Interviewer: What surface does the binder cover on this cupin domain-containing protein?

Target: MQRESSDLPLARRVIVGLNDSSASTVIADDRNLPSTRLPNGIVLQELWQQRTIPAEPDDRPEPEWTLGPAAPMQGAVVRILTVPAAKGGEPARPDLHTDPSLHVITMLDGELDFVLQDGDVTLGFGDSIVLRGTMHDLRNLQPRPATFVYTSFPLVEGGLKDH

Starting binder: MSLSRMVFRLYFFLRKSKDAKAIEELFEELKELFKEEEEEKEDKELFKMVVELFQEAMEYFEKAAEKDEELTDEEVEKLQEMLNEIFFLLKFV

Here is the predicted structure of the unmutated complex.
């Protein structure tokens, strides 16, 4: 039996480490991840920020992890986003953009429309998309919120060739 | 040129050059593009956050460029971090 979640789509995060006997153990169990609500209603939660790749084996989350303005230059970021329900009426025109990151996005709830230069892709629960510096836009066209996890890595040089 | 493409070019230029004058030229182009785009964005409040971040990056750059003809490695890294947040927010504007 699952408990009903709060009004905010807050994720639970369990971090595993080692105890004094070098056995695997839970070292943090957070039910209120750092979160930010953007002016357009998007809620962003910080799941993990990896400073470097390869990862240092003894990296630990600082007790005061806060939402940072940027992903680490030589690492990765994992965030959970919830895009509010569409307001109704005619959807805004797509506004394609790009950025210097490889994004792996996996849907956790609801649906999202990903607009590309050559067509659209609609993703629902369990679907994933990989973006590698290409032009795109994302929109929630549904009357319910959509939630996804994204993992981002910095690109070494530009993206795939731009138009 | 789109706003995200111009920020993209500045971001990668900073990986290859610390020359303050060349960087300044790109910031000036970007400043003009931000001014042009402000009227076209659907979510003006989120776009205003992006403009504020860009202004902070410009101010940081201007102070760094007053000191020397080349920026330090640390100054370049800081600018790239500021531009990364702009990229993130632009995805949702």
């Amino acid at each position: 039996m699952q408990r009903e979640s709060s009004d905010l789509p807050l994720a639970r995060r369990v971090i595993v480490g080692l105890n004094d006997s070098s056995a695997s153990t839970v070292i943090a169990d957070d039910r209120n991840l750092p979160s930010t609500r953007l002016p357009n209603g998007i809620v962003l939660q910080e799941l993990w920020q990896q400073r470097t790749i390869p990862a240092e084996p003894d990296d630990r989350p600082e007790p005061e992890w806060t939402l940072g303005p940027a992903a680490p230059m030589q690492g990765a970021v994992v965030r959970i986003l919830t895009v509010p329900a569409a307001k109704g009426g005619e959807p805004a025109r797509p506004d394609l953009h790009t950025d210097p990151s490889l994004h792996v996005i996996t849907m956790l709830d609801g649906e999202l429309d990903f607009v590309l230069q050559d067509g659209d892709v609609t993703l629902g629960f369990g679907d994933s998309i990989v973006l590698r510096g290409t032009m795109h836009d994302l929109r929630n066209l549904q009357p319910r919120p959509a939630t996804f996890v994204y993992t981002s890595f910095p690109l070494v040089e530009g993206g795939l060739k731009d138009h | 040129m789109s706003l995200s493409r111009m920020v993209f070019r500045l971001y990668f230029f900073l990986r290859k050059s610390k020359d303050a004058k060349a960087i300044e030229e790109l910031f000036e182009e970007l400043k003009e593009l931000f001014k042009e785009e402000e009227e076209e964005k659907e979510d003006k409040e989120l776009f205003k956050m992006v403009v504020e971040l860009f202004q902070e990056a410009m101010e940081y750059f201007e102070k760094a460029a007053e000191k020397d003809e080349e920026l330090t490695d640390e100054e370049v890294e800081k600018l790239q971090e500021m531009l990364n947040e702009i990229f993130f927010l632009l995805k949702f504007v």

Designer: It covers strands and neighbouring loops, mixing nonpolar target residues such as L38, P39, M73 and P100 with polar ones such as H97 and D99. The structures and binding effects are all computed from modelled interfaces, not measured.

Interviewer: Tell me if F12Y+L46M+L90F+F92Y compromises predicted binding.

Designer: Originally F12 lies against target P100 and V156 to G158, L46 meets target P39, L90 grazes target H97, and F92 contacts target N40, I42 and L81. Yes, predicted binding is compromised. No reliable pose emerges, so no single change can be blamed.

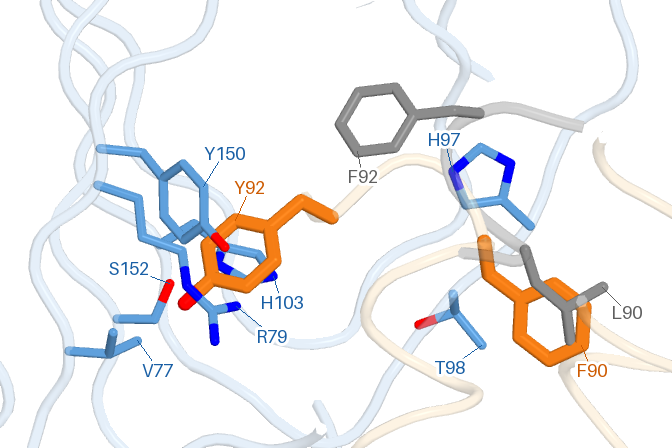
F92Y and L90F, overlaid on the earlier pose near target R79, H97 and Y150, with old side chains gray, new ones orange and target residues blue. Throughout, dashed lines are the polar contacts of just the one model drawn; the text counts only contacts that most of the models share.

Interviewer: Should I expect F87L to leave binding intact, or change it?

Designer: F87, in helix 4, rests on target D99 and P100. Expect binding to stay intact. Leucine keeps only P100, suggesting that this nonpolar contact is enough.

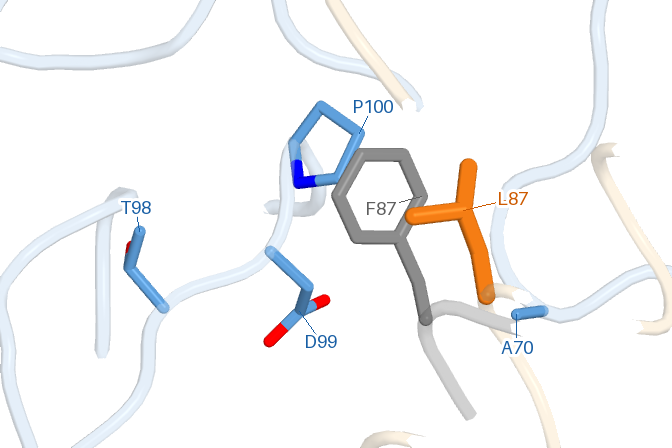
F87L beside target D99 and P100.

Interviewer: After K91L, is the binder predicted to bind more or less avidly?

Designer: Loop residue K91 forms a salt bridge with target D99 and a backbone hydrogen bond to target H97. Apparently neither; predicted binding looks unchanged. Leucine keeps the backbone bond and touches both residues, so the charge seems dispensable.

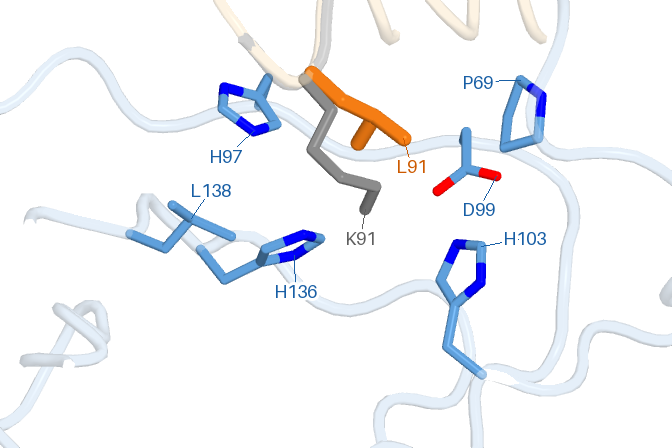
K91L near target H97 and D99.

Interviewer: In which direction does K16Y+F87W+F88V+F92M push modelled binding?

Designer: K16 pairs with target E157, and F88 touches target L44, R79 and Y150. F87 sits on target D99 and P100, and F92 on target I42 and L81. The prediction moves downward. Without a trustworthy pose the cause is unclear, and the starting binder remains the reference.

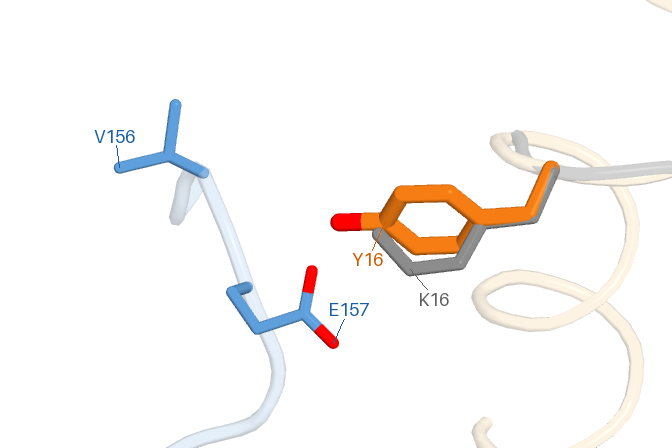
K16Y, overlaid on the earlier pose beside target V156 and E157.

Interviewer: I'd welcome your opinion on whether L89Y pushes predicted affinity up or down.

Designer: L89, in helix 4, leans on target L38. Up, by prediction, making this the reference. Tyrosine keeps L38 and reaches target P69, probably because its broad ring spans both nonpolar side chains. Nearby, binder K91 switches from target D99 to D137.

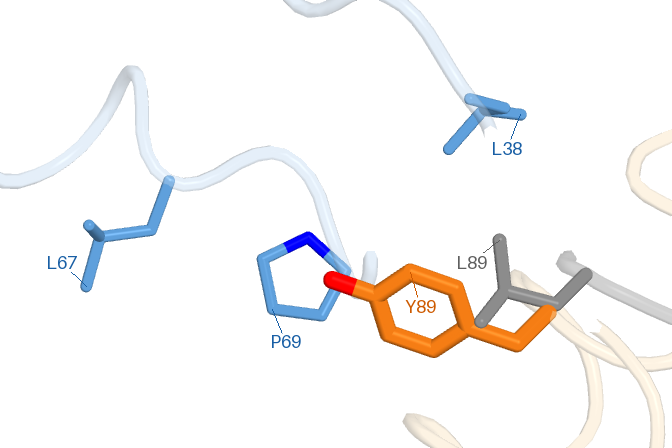
L89Y with target L38 and P69.

Interviewer: What's the verdict on F88G?

Designer: F88 now lies against target L38, L44, G68 and P69. Favourable: predicted binding improves, and the change is kept. Glycine only brushes target P69 and A70, while binder N84 gains target M73. The contacts don't readily explain the improvement; perhaps removing the ring lets the helix settle closer.

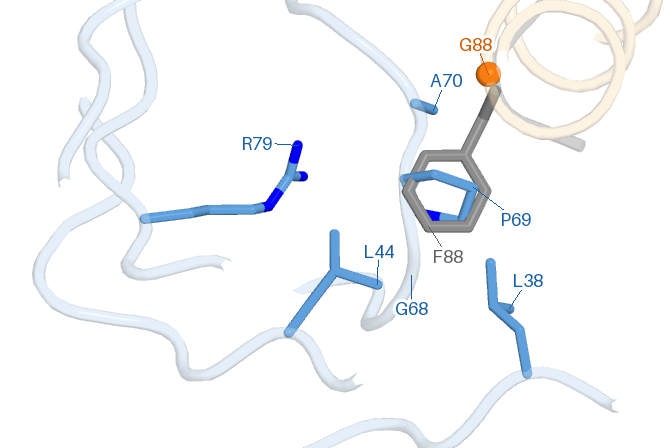
F88G near target L38, L44, P69 and A70.

Interviewer: Tell me if R5Q+E40S+N84L+F92P compromises computed binding.

Designer: R5 engages target M135, D162 and H163, while E40 has no lasting partner. N84 hydrogen-bonds to target A71 and touches M73, and F92 contacts target L38, N40, I42, P69 and L81. The set actually strengthens predicted binding, and all four changes carry forward. L84 lies against target A71, M73 and P100, P92 retains target P69, Q5 makes only glancing contact, and S40 has no regular partner. Leucine plausibly suits that nonpolar patch, but its contribution isn't isolated.

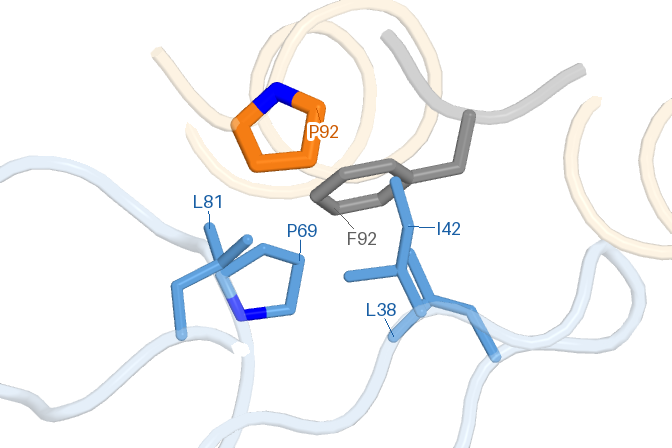
F92P by target L38, I42, P69 and L81, with the old binder overlaid on the new pose.

Interviewer: Should I expect F8V+F87L to leave binding intact, or change it?

Designer: F8, in helix 1, covers target T98, D99 and P100, sharing the last two with F87. Expect a change for the better, giving a new reference. V8 keeps T98 and D99, L87 keeps P100, and binder S4 regains target H97 and T98. Smaller side chains may fit this loop more easily. F87L alone was neutral in an earlier background, so the gain could come from F8V or the combination.

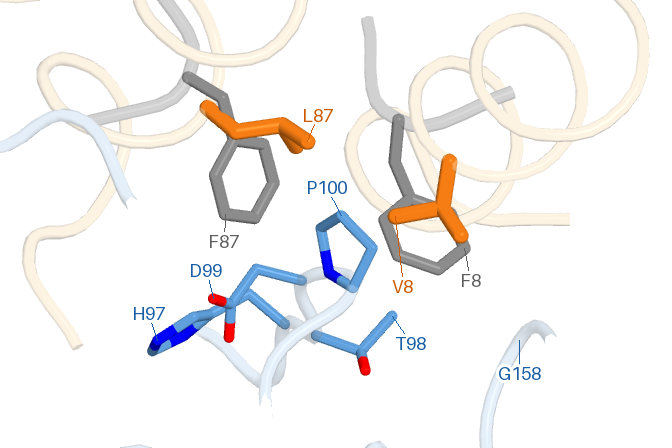
F8V and F87L around target T98, D99 and P100.

Interviewer: After S40E+L46M+E81Y+L84V, is the binder expected to bind more or less avidly?

Designer: S40 skims target R93, L46 meets target P39, and E81 and L84 touch target M73, with L84 also on P100. Apparently neither, in the prediction. M46 adds target L38 and N40, Y81 keeps M73, and E40 finds no partner. V84 loses P100 and binder D43 loses N40, so gains and losses may cancel.

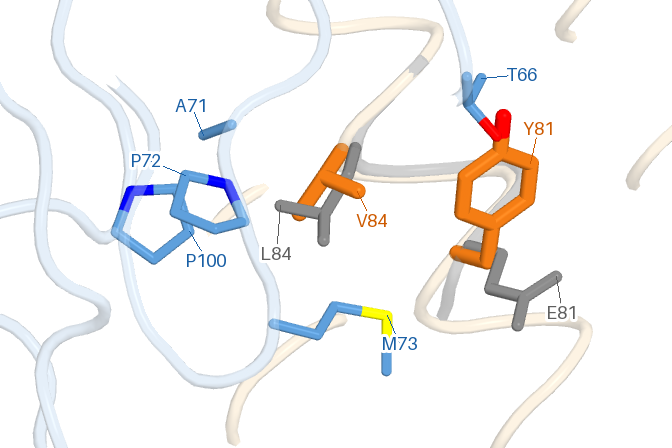
L84V and E81Y near target M73 and P100.

Interviewer: In which direction does E77A+E85F push predicted binding?

Designer: Both sit in helix 4, E77 against target M73 and E85 just reaching target A70. Nowhere; predicted binding stays put. F85 rests on target T66 and A70, but A77 and binder Y11 and E81 loosen or lose their hold on M73, possibly offsetting that.

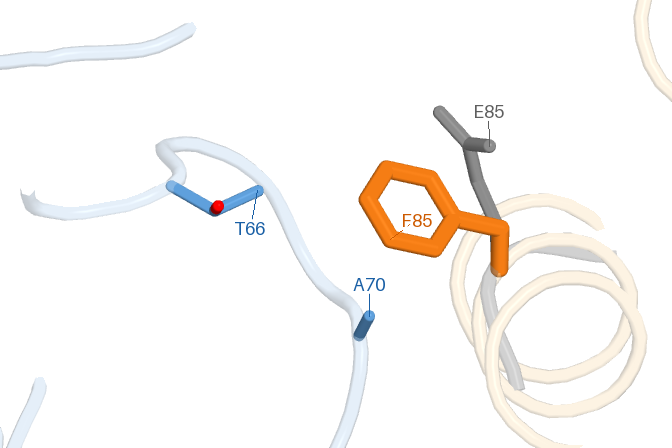
E85F beside target T66 and A70.

Interviewer: Your opinion on S40Q+K91H: modelled affinity up or down?

Designer: S40 is at the fringe of target R93, while K91 touches target H97 and pairs with D137. Neither direction, the prediction suggests. Q40 has no stable contact, and H91 hydrogen-bonds to target D95 and H97. As with leucine, position 91 seems to manage without a salt bridge.

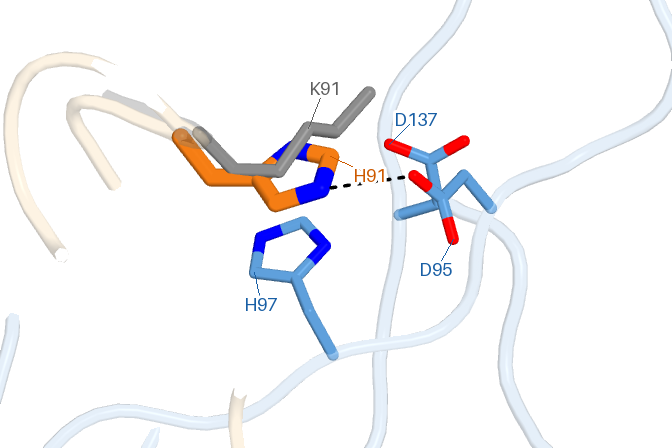
K91H among target D95, H97 and D137.

Interviewer: What's the verdict on E42N+P92D?

Designer: Loop residue E42 touches target A92, and binder P92 now nestles against target L38, I42 and P69. Unfavourable, with weaker predicted binding. N42 adds a hydrogen bond to the backbone of target R93. D92 makes a backbone bond to target N40 but gives up the nonpolar packing, and binder V93 loses target F148. A charge beside that greasy patch is the likelier culprit, though neither change appears alone.

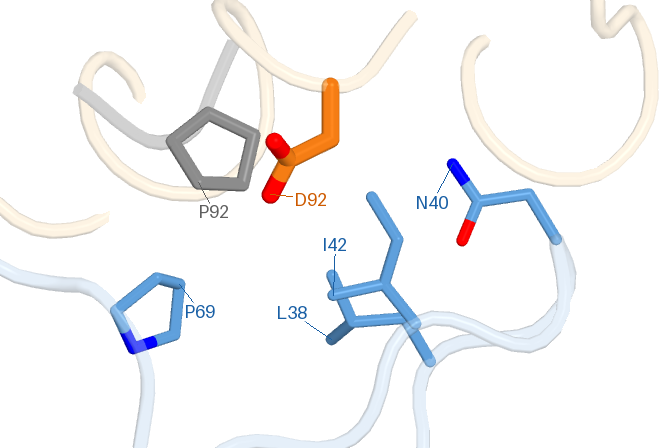
P92D near target L38, N40, I42 and P69, with the old binder overlaid on the new pose.

Interviewer: Tell me if E42W compromises modelled binding.

Designer: The reference still has E42 against target A92. No, predicted binding is intact. Tryptophan leaves A92 and only grazes target D95, so that contact probably matters little.

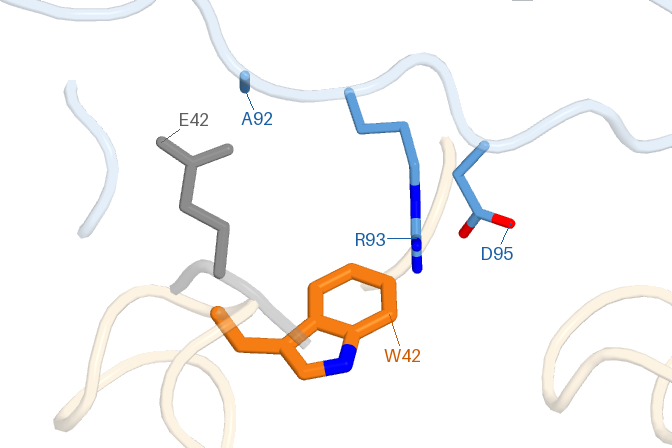
E42W near target A92, R93 and D95.

Interviewer: Should I expect L46P to leave binding intact, or change it?

Designer: L46 sits in helix 3, against target P39. Expect a change for the worse. Proline still touches P39, so the likely cost is helix distortion, since it lacks a backbone amide hydrogen. Binder S4 and V8 lose contacts too, but they also do in the neutral E42W design.

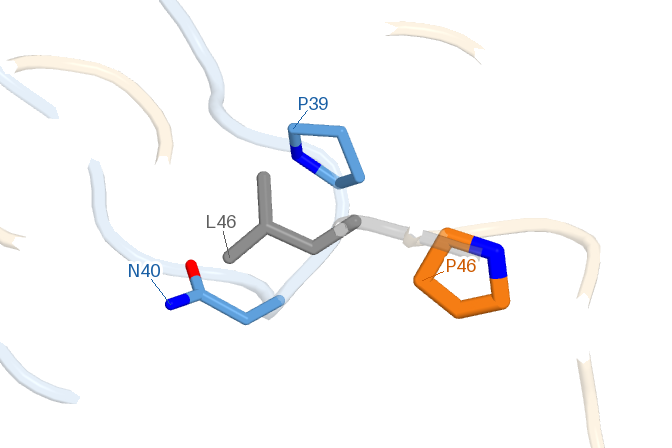
L46P beside target P39 and N40.

Interviewer: After E42Y, is the binder predicted to bind more or less avidly?

Designer: Again, the glutamate touches target A92. Apparently neither; predicted binding holds level. Tyrosine finds no lasting partner, suggesting this edge offers an aromatic ring little to grip.

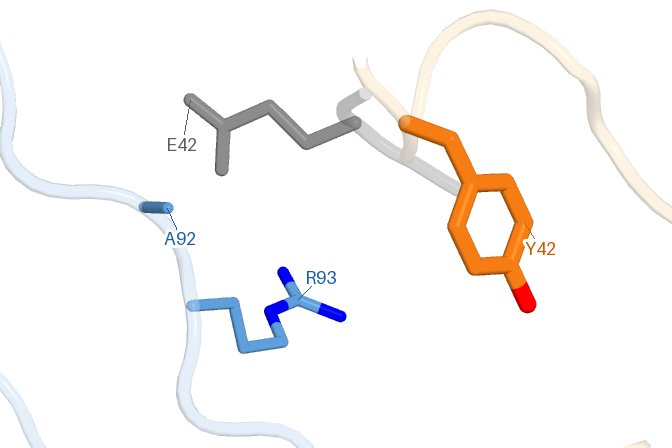
E42Y near target A92 and R93.

Interviewer: Which design comes out best overall?

Designer: The one carrying R5Q+F8V+E40S+N84L+F87L+F88G+L89Y+F92P. Its modelled interface is confident, and its predicted binding is far better than the starting binder's.

Final binder: MSLSQMVVRLYFFLRKSKDAKAIEELFEELKELFKEEEESKEDKELFKMVVELFQEAMEYFEKAAEKDEELTDEEVEKLQEMLLEILGYLKPV

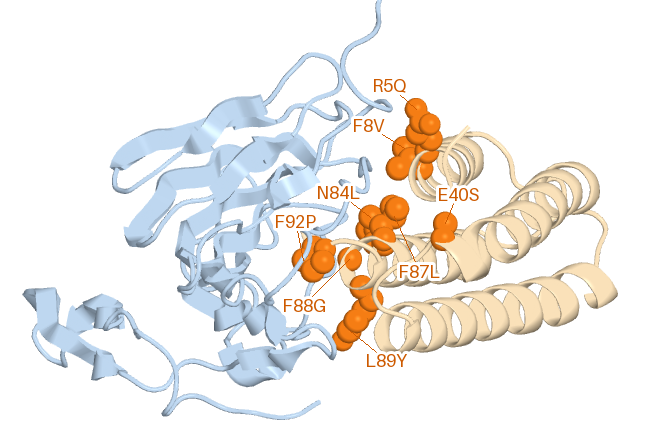
The final complex, with target pale blue, binder pale orange and side chains differing from the start as orange spheres.

Interviewer: So what does this target want from a binder?

Designer: The predictions favor nonpolar packing without excess bulk. That means tyrosine at binder position 89 across target L38 and P69, and glycine rather than phenylalanine at 88. As parts of combined changes, they favor proline at 92 by target L38, I42 and P69, leucine at 84 on target M73 and P100, and the smaller V8 and L87 along target T98 to P100.

The modelled interface also rests on binder F12 and R15 at the target loop around V156, L46 on target P39, and V93 against target H103, I105, F148 and Y150. Position 91 accepts varied chemistry, and aromatic rings at 42 add nothing. The predictions argue against proline at 46 and, less certainly, a negative charge at 92.